# Editing a nanobody against a Fic-like C-terminal domain-containing protein

The target was the Filamentation induced by cAMP protein Fic-like C-terminal domain-containing protein from Eubacteriales.

Target sequence: MLSQIDKSLDDISIQVSESDAYISEAIKKLLEVMEYDIPYTSKILMEKLGLKSKEGFRRNYLRPAIDMNLICMTIPDKPNSRNQRYVKV

Starting nanobody, numbered sequentially along the chain: QVQLVESGGGLVQAGGSLRLSCAVSGRTRGLTVVGWFRQAPGKEREFVAGIYRPTGTTYVADSAKGRFTISRDNAKNSVYLQMDSLKPEDTALYYCAAGRPSSRPISDVWGDMDYWGQGTQVTVSS

A model of the two together, with the target as the first chain:
Amino acid sequence: MLSQIDKSLDDISIQVSESDAYISEAIKKLLEVMEYDIPYTSKILMEKLGLKSKEGFRRNYLRPAIDMNLICMTIPDKPNSRNQRYVKV
Amino acid sequence: QVQLVESGGGLVQAGGSLRLSCAVSGRTRGLTVVGWFRQAPGKEREFVAGIYRPTGTTYVADSAKGRFTISRDNAKNSVYLQMDSLKPEDTALYYCAAGRPSSRPISDVWGDMDYWGQGTQVTVSS
Repeated sequence: MLSQIDKSLDDISIQVSESDAYISEAIKKLLEVMEYDIPYTSKILMEKLGLKSKEGFRRNYLRPAIDMNLICMTIPDKPNSRNQRYVKV
Repeated sequence: QVQLVESGGGLVQAGGSLRLSCAVSGRTRGLTVVGWFRQAPGKEREFVAGIYRPTGTTYVADSAKGRFTISRDNAKNSVYLQMDSLKPEDTALYYCAAGRPSSRPISDVWGDMDYWGQGTQVTVSS
């Protein structure tokens, strides 16, 4: 792909904007392994993505996708619950 | 585009009942909270009841506890407020609202909803 100019302009916009509207490749991959309305554990999602770092998964995949309302927690008031599942919405 | 359309308001005698409906349409992905609010003349708008759609968990304000019940119909993409034992103090314009909570606690979301209907009037006579 030779659309380097498009990416550069997007990067400049992001540096000035408050918006987090841009969807990373990580989030796109997360959404691709999830079916709508099906609850998943972190363990299963990490296995589907081939990830080994829990902190990297939470930082680069889970938190951004939740902040953009692309996935949600089944127990939103207890974010660290061991019974937590995630649903593509 | 998200549209919220309330219905079911009207005039009712004290002690009576009404059922409000909120039809949610348009781009509804990520709208995981839906709530009912009301505003009486000269007063601030207040939360009445809400639902977290992914699990069906409900929340009801103290002023409505035991009298109002919120529910949903997944097939019709609708949320309902059953209002029983109505009092003149329940007279208000009732609004349906929907939100995208992101990472906020559910309690905070009720104070900052993203989309609002135009409202339906409930008038309770003595």

All structures and changes in binding described here were predicted, not measured.

## Step 1: p.Thr32Ser and p.Arg53Lys

Computed against the starting design, p.Thr32Ser with p.Arg53Lys was positive for binding. In the binder's CDR1, Thr32 had rested against target Val89, whereas the smaller serine only grazed target Cys72. Neither side chain at CDR2 position 53 made a lasting contact. Binder Pro54 gained packing against target Val87, and binder Pro101 against target Asn69 and Cys72, while binder Ser102 lost contacts with target Asp67 and Asn69. Neither edit could be credited alone, and both entered the baseline, the design on which subsequent edits were made.

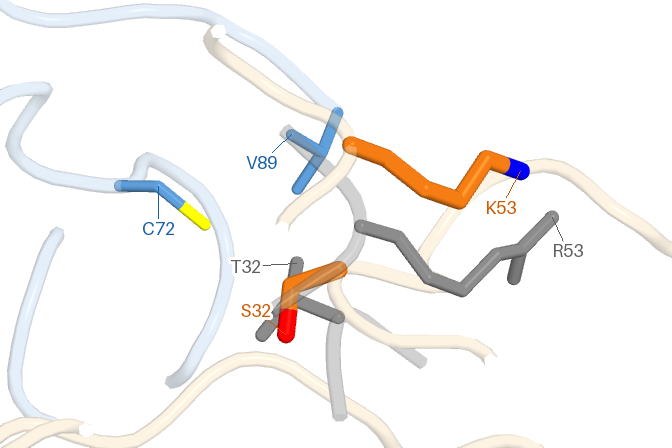
Edits p.Thr32Ser and p.Arg53Lys, with old side chains gray, new ones orange, and target Cys72 and Val89 blue. Each close-up shows one of several predicted models, with close polar atoms joined by dashes; the text follows the consensus of the predictions, so the two can differ.

## Step 2: p.Arg29Asn and p.Pro54Ser

With p.Arg29Asn and p.Pro54Ser, the nanobody was predicted to bind far less readily. Binder Arg29 had lain against target Tyr36 and Val89 and formed a salt bridge with Asp37, while binder Pro54 had met target Cys72 and Val87. Short, neutral polar residues probably could not replace those interactions, although the variant could not be placed reliably. The baseline stood.

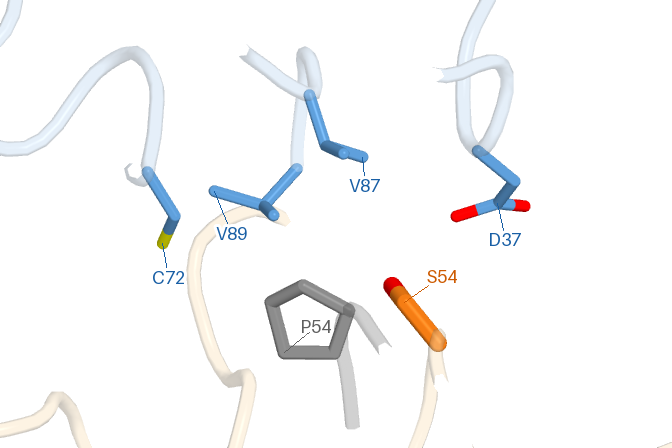
Edit p.Pro54Ser, overlaid on the earlier pose, near target Cys72 and Val87.

## Step 3: p.Tyr52His and p.Ser103Lys

Edits p.Tyr52His and p.Ser103Lys gave an expected binder far poorer than the baseline. Binder Tyr52 had hydrogen-bonded to the backbone of target Met73 and leaned on Pro76; binder Ser103 had no persistent contact in this baseline. Histidine may have been too short to reach that backbone, but no dependable complex emerged to show it. Both edits were dropped.

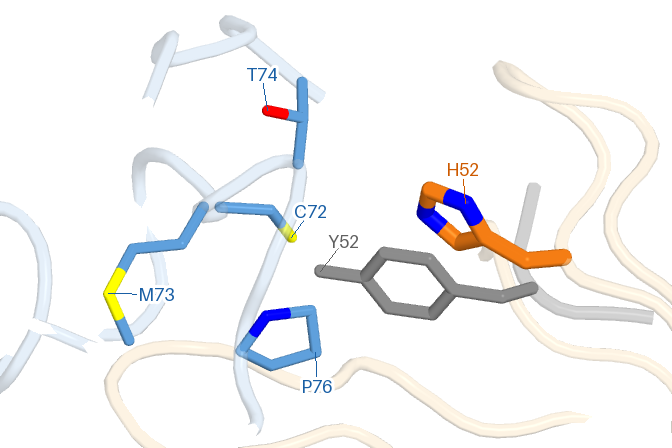
Edit p.Tyr52His, overlaid on the earlier pose, near target Met73 and Pro76.

## Step 4: p.Ser32Asp and p.Pro105Asn

After p.Ser32Asp and p.Pro105Asn, the binder was predicted to hold the target far more loosely. Binder Ser32 and Pro105 had merely brushed target Cys72 and Asp77, respectively, so direct contacts explained little, and the new placement was uncertain. An added charge or a less rigid CDR3 may have been responsible. Neither edit was kept.

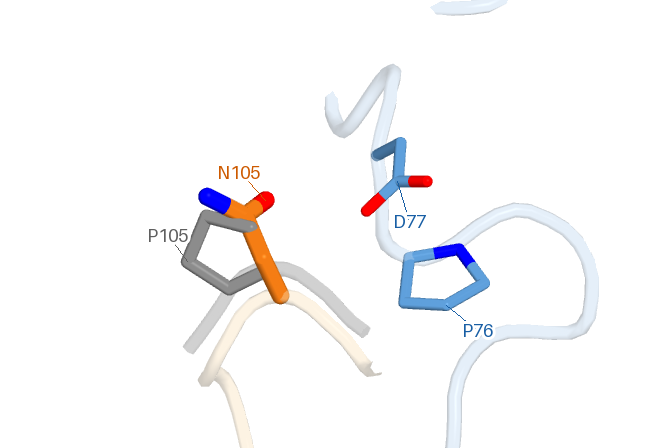
Edit p.Pro105Asn, overlaid on the earlier pose, near target Pro76 and Asp77.

## Step 5: p.Gly56Asp and p.Ser102Thr

When p.Gly56Asp and p.Ser102Thr were modeled, the complex was stabilized. Binder position 56 made no sustained contact before or after. At CDR3 position 102, a faint touch on target Asn69 became a hydrogen bond from the binder's backbone. Asn69 also gained a hydrogen bond with the backbone of binder Gly30 and packing from binder Arg100, and binder Ser103 hydrogen-bonded to target Asp67. These gains perhaps outweighed the loss of the binder's Arg29 salt bridge and some packing by its Pro54 and Pro101. Both edits joined the baseline.

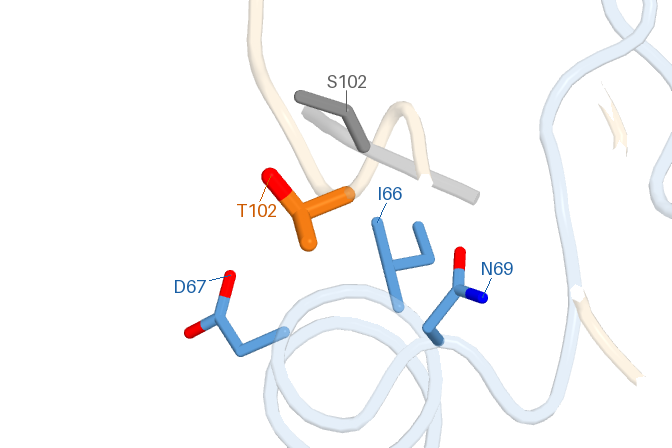
Edit p.Ser102Thr beside target Ile66, Asp67 and Asn69.

## Step 6: p.Arg29His and p.Tyr52Arg

The computed effect of p.Arg29His with p.Tyr52Arg was strongly negative for binding. The pair replaced the side chains that met target Tyr36, Met73 and Pro76, and left no trustworthy pose. A flexible, charged arginine was plausibly a poor substitute for a rigid tyrosine ring. The baseline was unchanged.

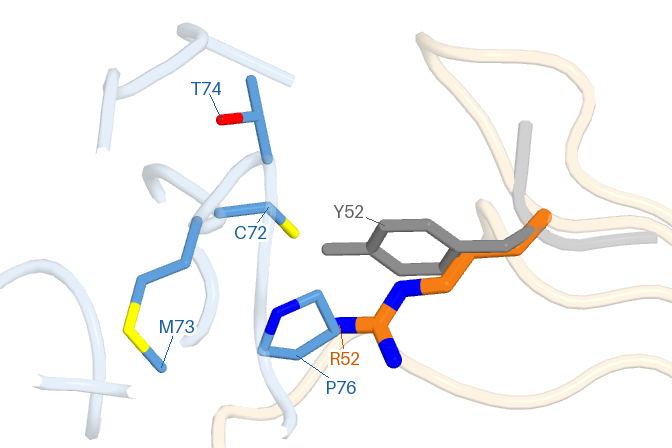
Edit p.Tyr52Arg, overlaid on the earlier pose, near target Met73 and Pro76.

## Step 7: p.Arg29Gly

Carrying p.Arg29Gly alone, the nanobody was predicted to bind far less readily. Packing against target Tyr36 disappeared, as did the backbone hydrogen bond from binder Gly30 to target Asn69. This isolated edit suggested that the arginine side chain helped anchor CDR1, although glycine's flexibility may also have mattered. Arginine was retained.

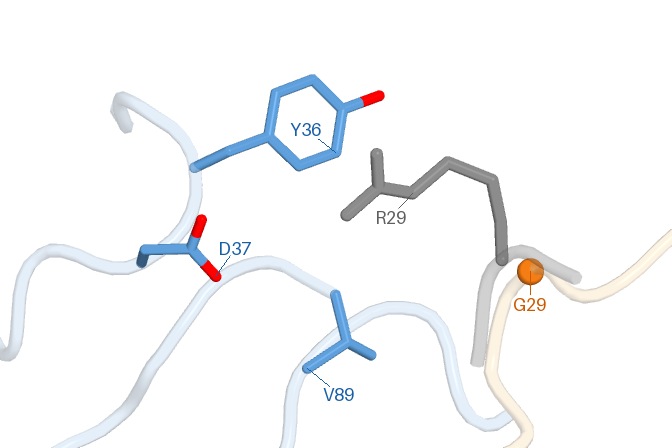
Edit p.Arg29Gly beside target Tyr36, Asp37 and Val89.

## Step 8: p.Ser32Ile and p.Thr55His

Edits p.Ser32Ile and p.Thr55His yielded a far poorer predicted binder than the baseline. Binder Ser32 had lightly touched target Cys72 and Val89, and binder Thr55 had sat against target Thr74. The larger replacements may have crowded this surface, but the geometry was too uncertain to tell. Both were discarded.

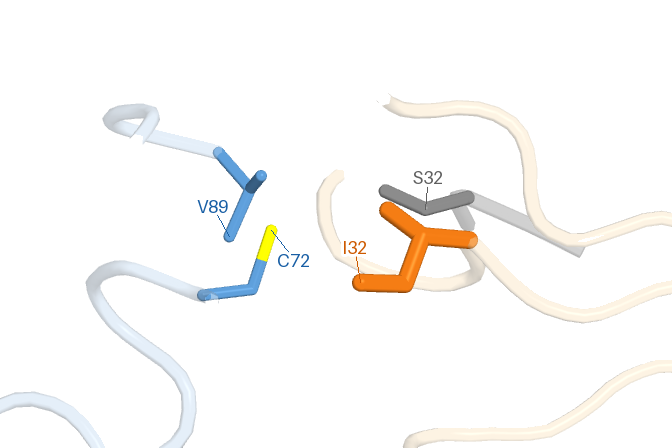
Edit p.Ser32Ile beside target Cys72 and Val89.

## Step 9: p.Arg29Ile and p.Thr55Met

After p.Arg29Ile and p.Thr55Met, the modeled hold on the target was far looser. Binder Ile29 met target Ile12 instead of Tyr36, and binder Gly30 lost its bond to target Asn69. Binder Met55 preserved the contact with target Thr74, and binder Tyr52 and Ile106 gained packing. Extra packing apparently did not compensate for the altered CDR1, and the baseline remained.

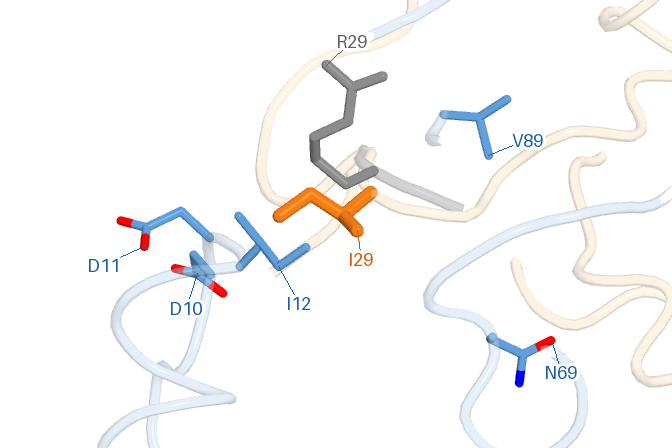
Edit p.Arg29Ile, with the old binder overlaid on the new pose, near target Ile12, Asn69 and Val89.

## Step 10: p.Arg29Tyr and p.Tyr52Leu

When p.Arg29Tyr and p.Tyr52Leu were modeled, the complex was greatly destabilized. No convincing arrangement was found. Leucine lacked a hydroxyl for the backbone of target Met73, a plausible cause, but the arginine beside target Tyr36 had also been replaced. Neither edit went forward.

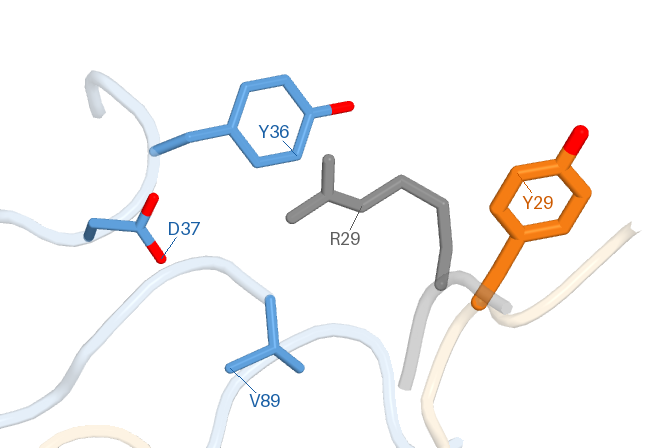
Edit p.Arg29Tyr, overlaid on the earlier pose, near target Tyr36, Asp37 and Val89.

## Step 11: p.Tyr52Trp

Computed against the baseline, p.Tyr52Trp was strongly negative for binding. Tryptophan still met target Pro76 and added Cys72, but hydrogen-bonded to the backbone of target Thr74 instead of Met73. Binder Arg29 regained its salt bridge, yet binder Gly30, Arg100 and Ser103 lost their contacts with target Asn69 or Asp67. The larger ring seemed to fit locally at the expense of the other loops, and tyrosine stayed.

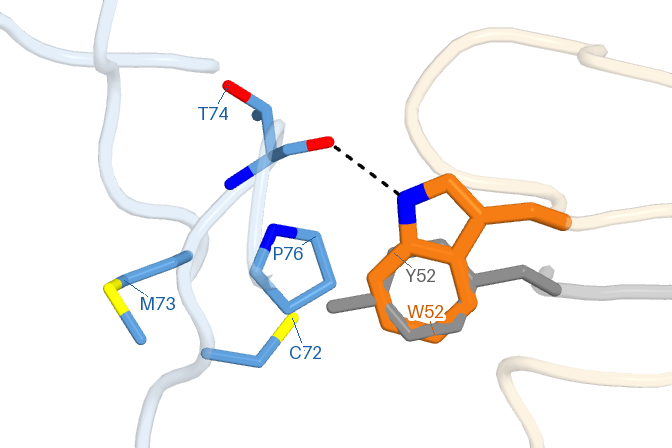
Edit p.Tyr52Trp beside target Cys72, Met73, Thr74 and Pro76.

## Step 12: p.Ser32Ala and p.Thr55Ile

With p.Ser32Ala and p.Thr55Ile, the nanobody was expected to bind less readily. Binder Ala32 still skimmed target Cys72, though no longer Val89, and binder Ile55 still lay against target Thr74. Each edit removed a hydroxyl, but the similar contacts did not explain the decline. The baseline was kept.

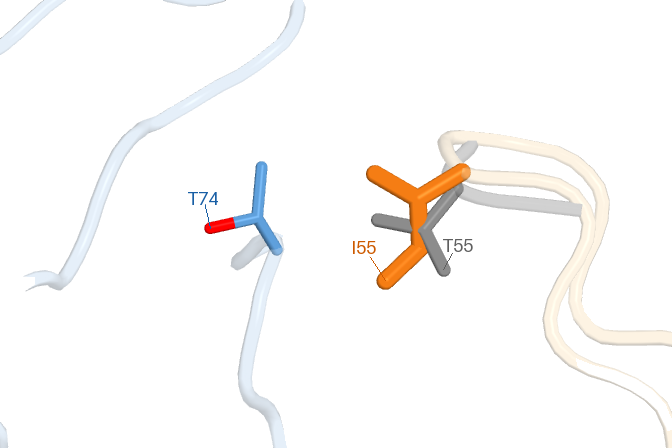
Edit p.Thr55Ile, with the old binder overlaid on the new pose, near target Thr74.

## Step 13: p.Arg29Phe and p.Pro101Asn

Edits p.Arg29Phe and p.Pro101Asn made a poorer predicted binder than the baseline. Binder Phe29 nestled among target Ile12, Tyr36, Leu70 and Lys88, while binder Asn101 only grazed target Cys72, where proline had packed. The pose shifted: CDR1 gained hydrogen bonds to target Gln15 and Val89, but binder Gly30 and Ser103 lost theirs to target Asn69 and Asp67. The broader CDR1 contact perhaps failed to offset a disturbed CDR3. Both edits were set aside.

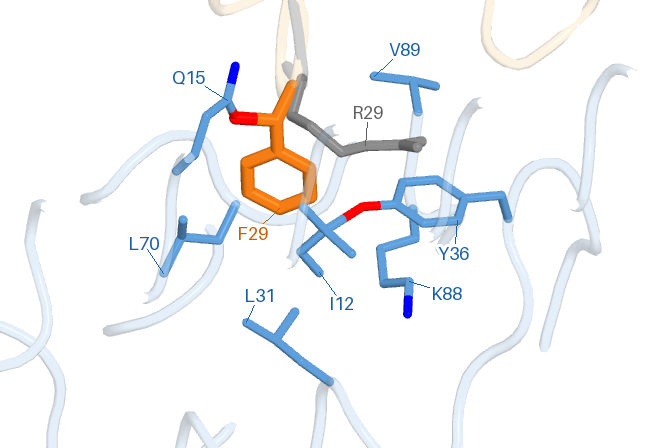
Edit p.Arg29Phe, with the old binder overlaid on the new pose, near target Ile12, Tyr36, Leu70 and Lys88.

## Step 14: p.Thr102Gly

After p.Thr102Gly, the binder was predicted to hold the target more tightly. Its position 102 kept the backbone hydrogen bond to target Asn69, which required no side chain, while binder Gly30 lost its own bond to that residue. The contacts therefore did not explain the gain; glycine may have eased strain in CDR3. The edit entered the baseline.

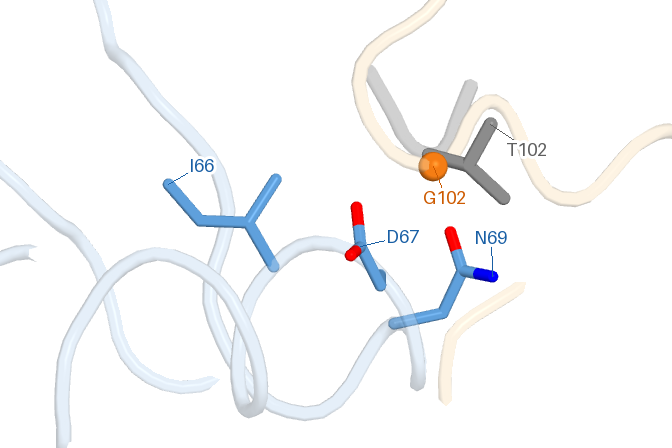
Edit p.Thr102Gly beside target Ile66, Asp67 and Asn69.

## Step 15: p.Tyr52Val and p.Arg100Gly

Modeling p.Tyr52Val with p.Arg100Gly greatly destabilized the predicted complex. Both edits shortened contacting residues, one facing target Met73 and Pro76 and the other target Asn69. With CDR2 and CDR3 presumably losing support together, the binder had no well-defined placement. The baseline stood.

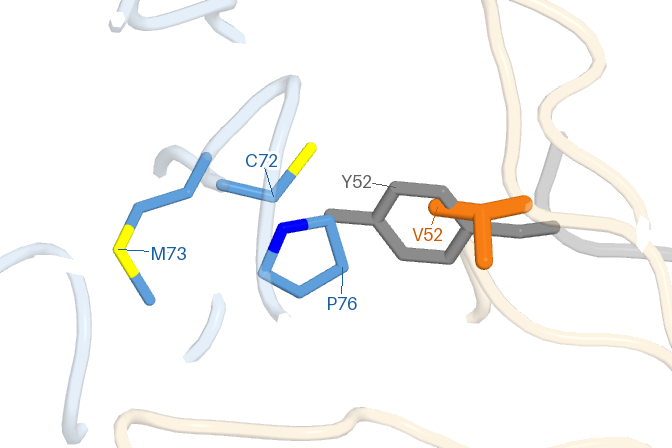
Edit p.Tyr52Val beside target Cys72, Met73 and Pro76.

## Step 16: p.Gly30Val and p.Gly102Asn

The computed outcome of p.Gly30Val with p.Gly102Asn was strongly negative for binding. Binder Val30 pressed against target Asn69, which glycine had only brushed. Binder Asn102 kept its backbone bond to Asn69 and added a hydrogen bond to the backbone of target Asp67. These gains did not account for the result, but the pose moved, suggesting that the added side chains were hard to accommodate. Neither edit was adopted.

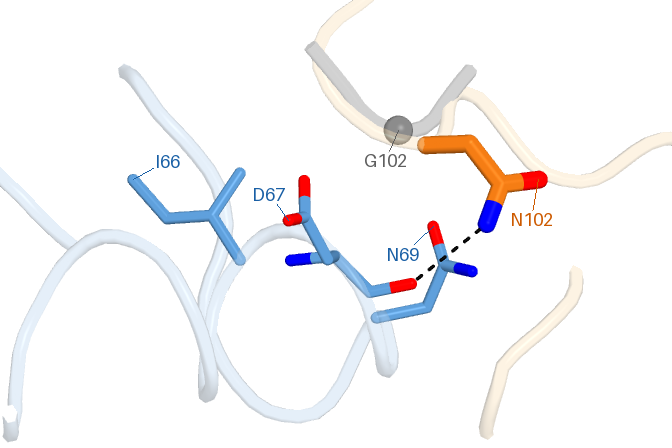
Edit p.Gly102Asn beside target Ile66, Asp67 and Asn69.

## The design with p.Thr32Ser, p.Arg53Lys, p.Gly56Asp and p.Ser102Gly

The best design was the baseline reached in step 14. It had a confidently modeled interface and was predicted to bind far better than the starting nanobody.

Final sequence: QVQLVESGGGLVQAGGSLRLSCAVSGRTRGLSVVGWFRQAPGKEREFVAGIYKPTDTTYVADSAKGRFTISRDNAKNSVYLQMDSLKPEDTALYYCAAGRPGSRPISDVWGDMDYWGQGTQVTVSS

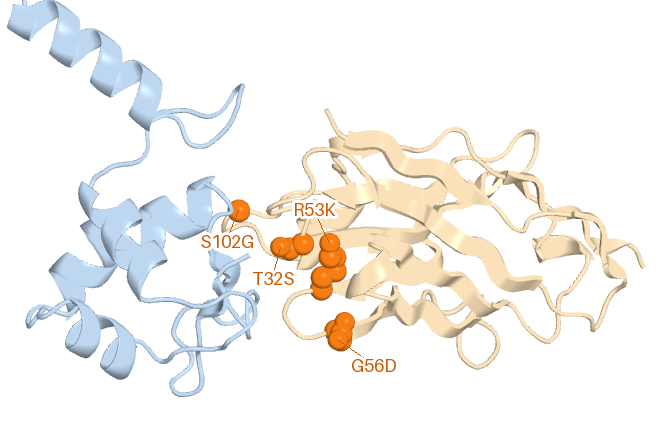
The whole final complex, with the target pale blue, the binder pale orange, and side chains that differ from the start as orange spheres.

## What the predictions favored

The predictions favored tyrosine at binder position 52, bonding to the backbone of target Met73 and resting on Pro76, and arginine at binder position 29, against target Tyr36. Every variant replacing either fared worse, including a single edit at each position. In CDR3, glycine did best at position 102, where the backbone engaged target Asn69.

Around these, binder Pro54 and Thr55 met target Cys72 and Thr74, binder Arg100 and Ser103 met target Asn69 and Asp67, binder Ile106 reached target Pro76 and Asp77, and binder Arg27 hydrogen-bonded to target Ser19. Preferences there, and for a small serine at binder position 32, were less certain, because these positions were edited only in pairs or not at all.

The changes to avoid were shrinking or enlarging binder Tyr52, replacing binder Arg29, and adding local contacts at the cost of shifting the pose or loosening CDR3 from target Asp67 and Asn69.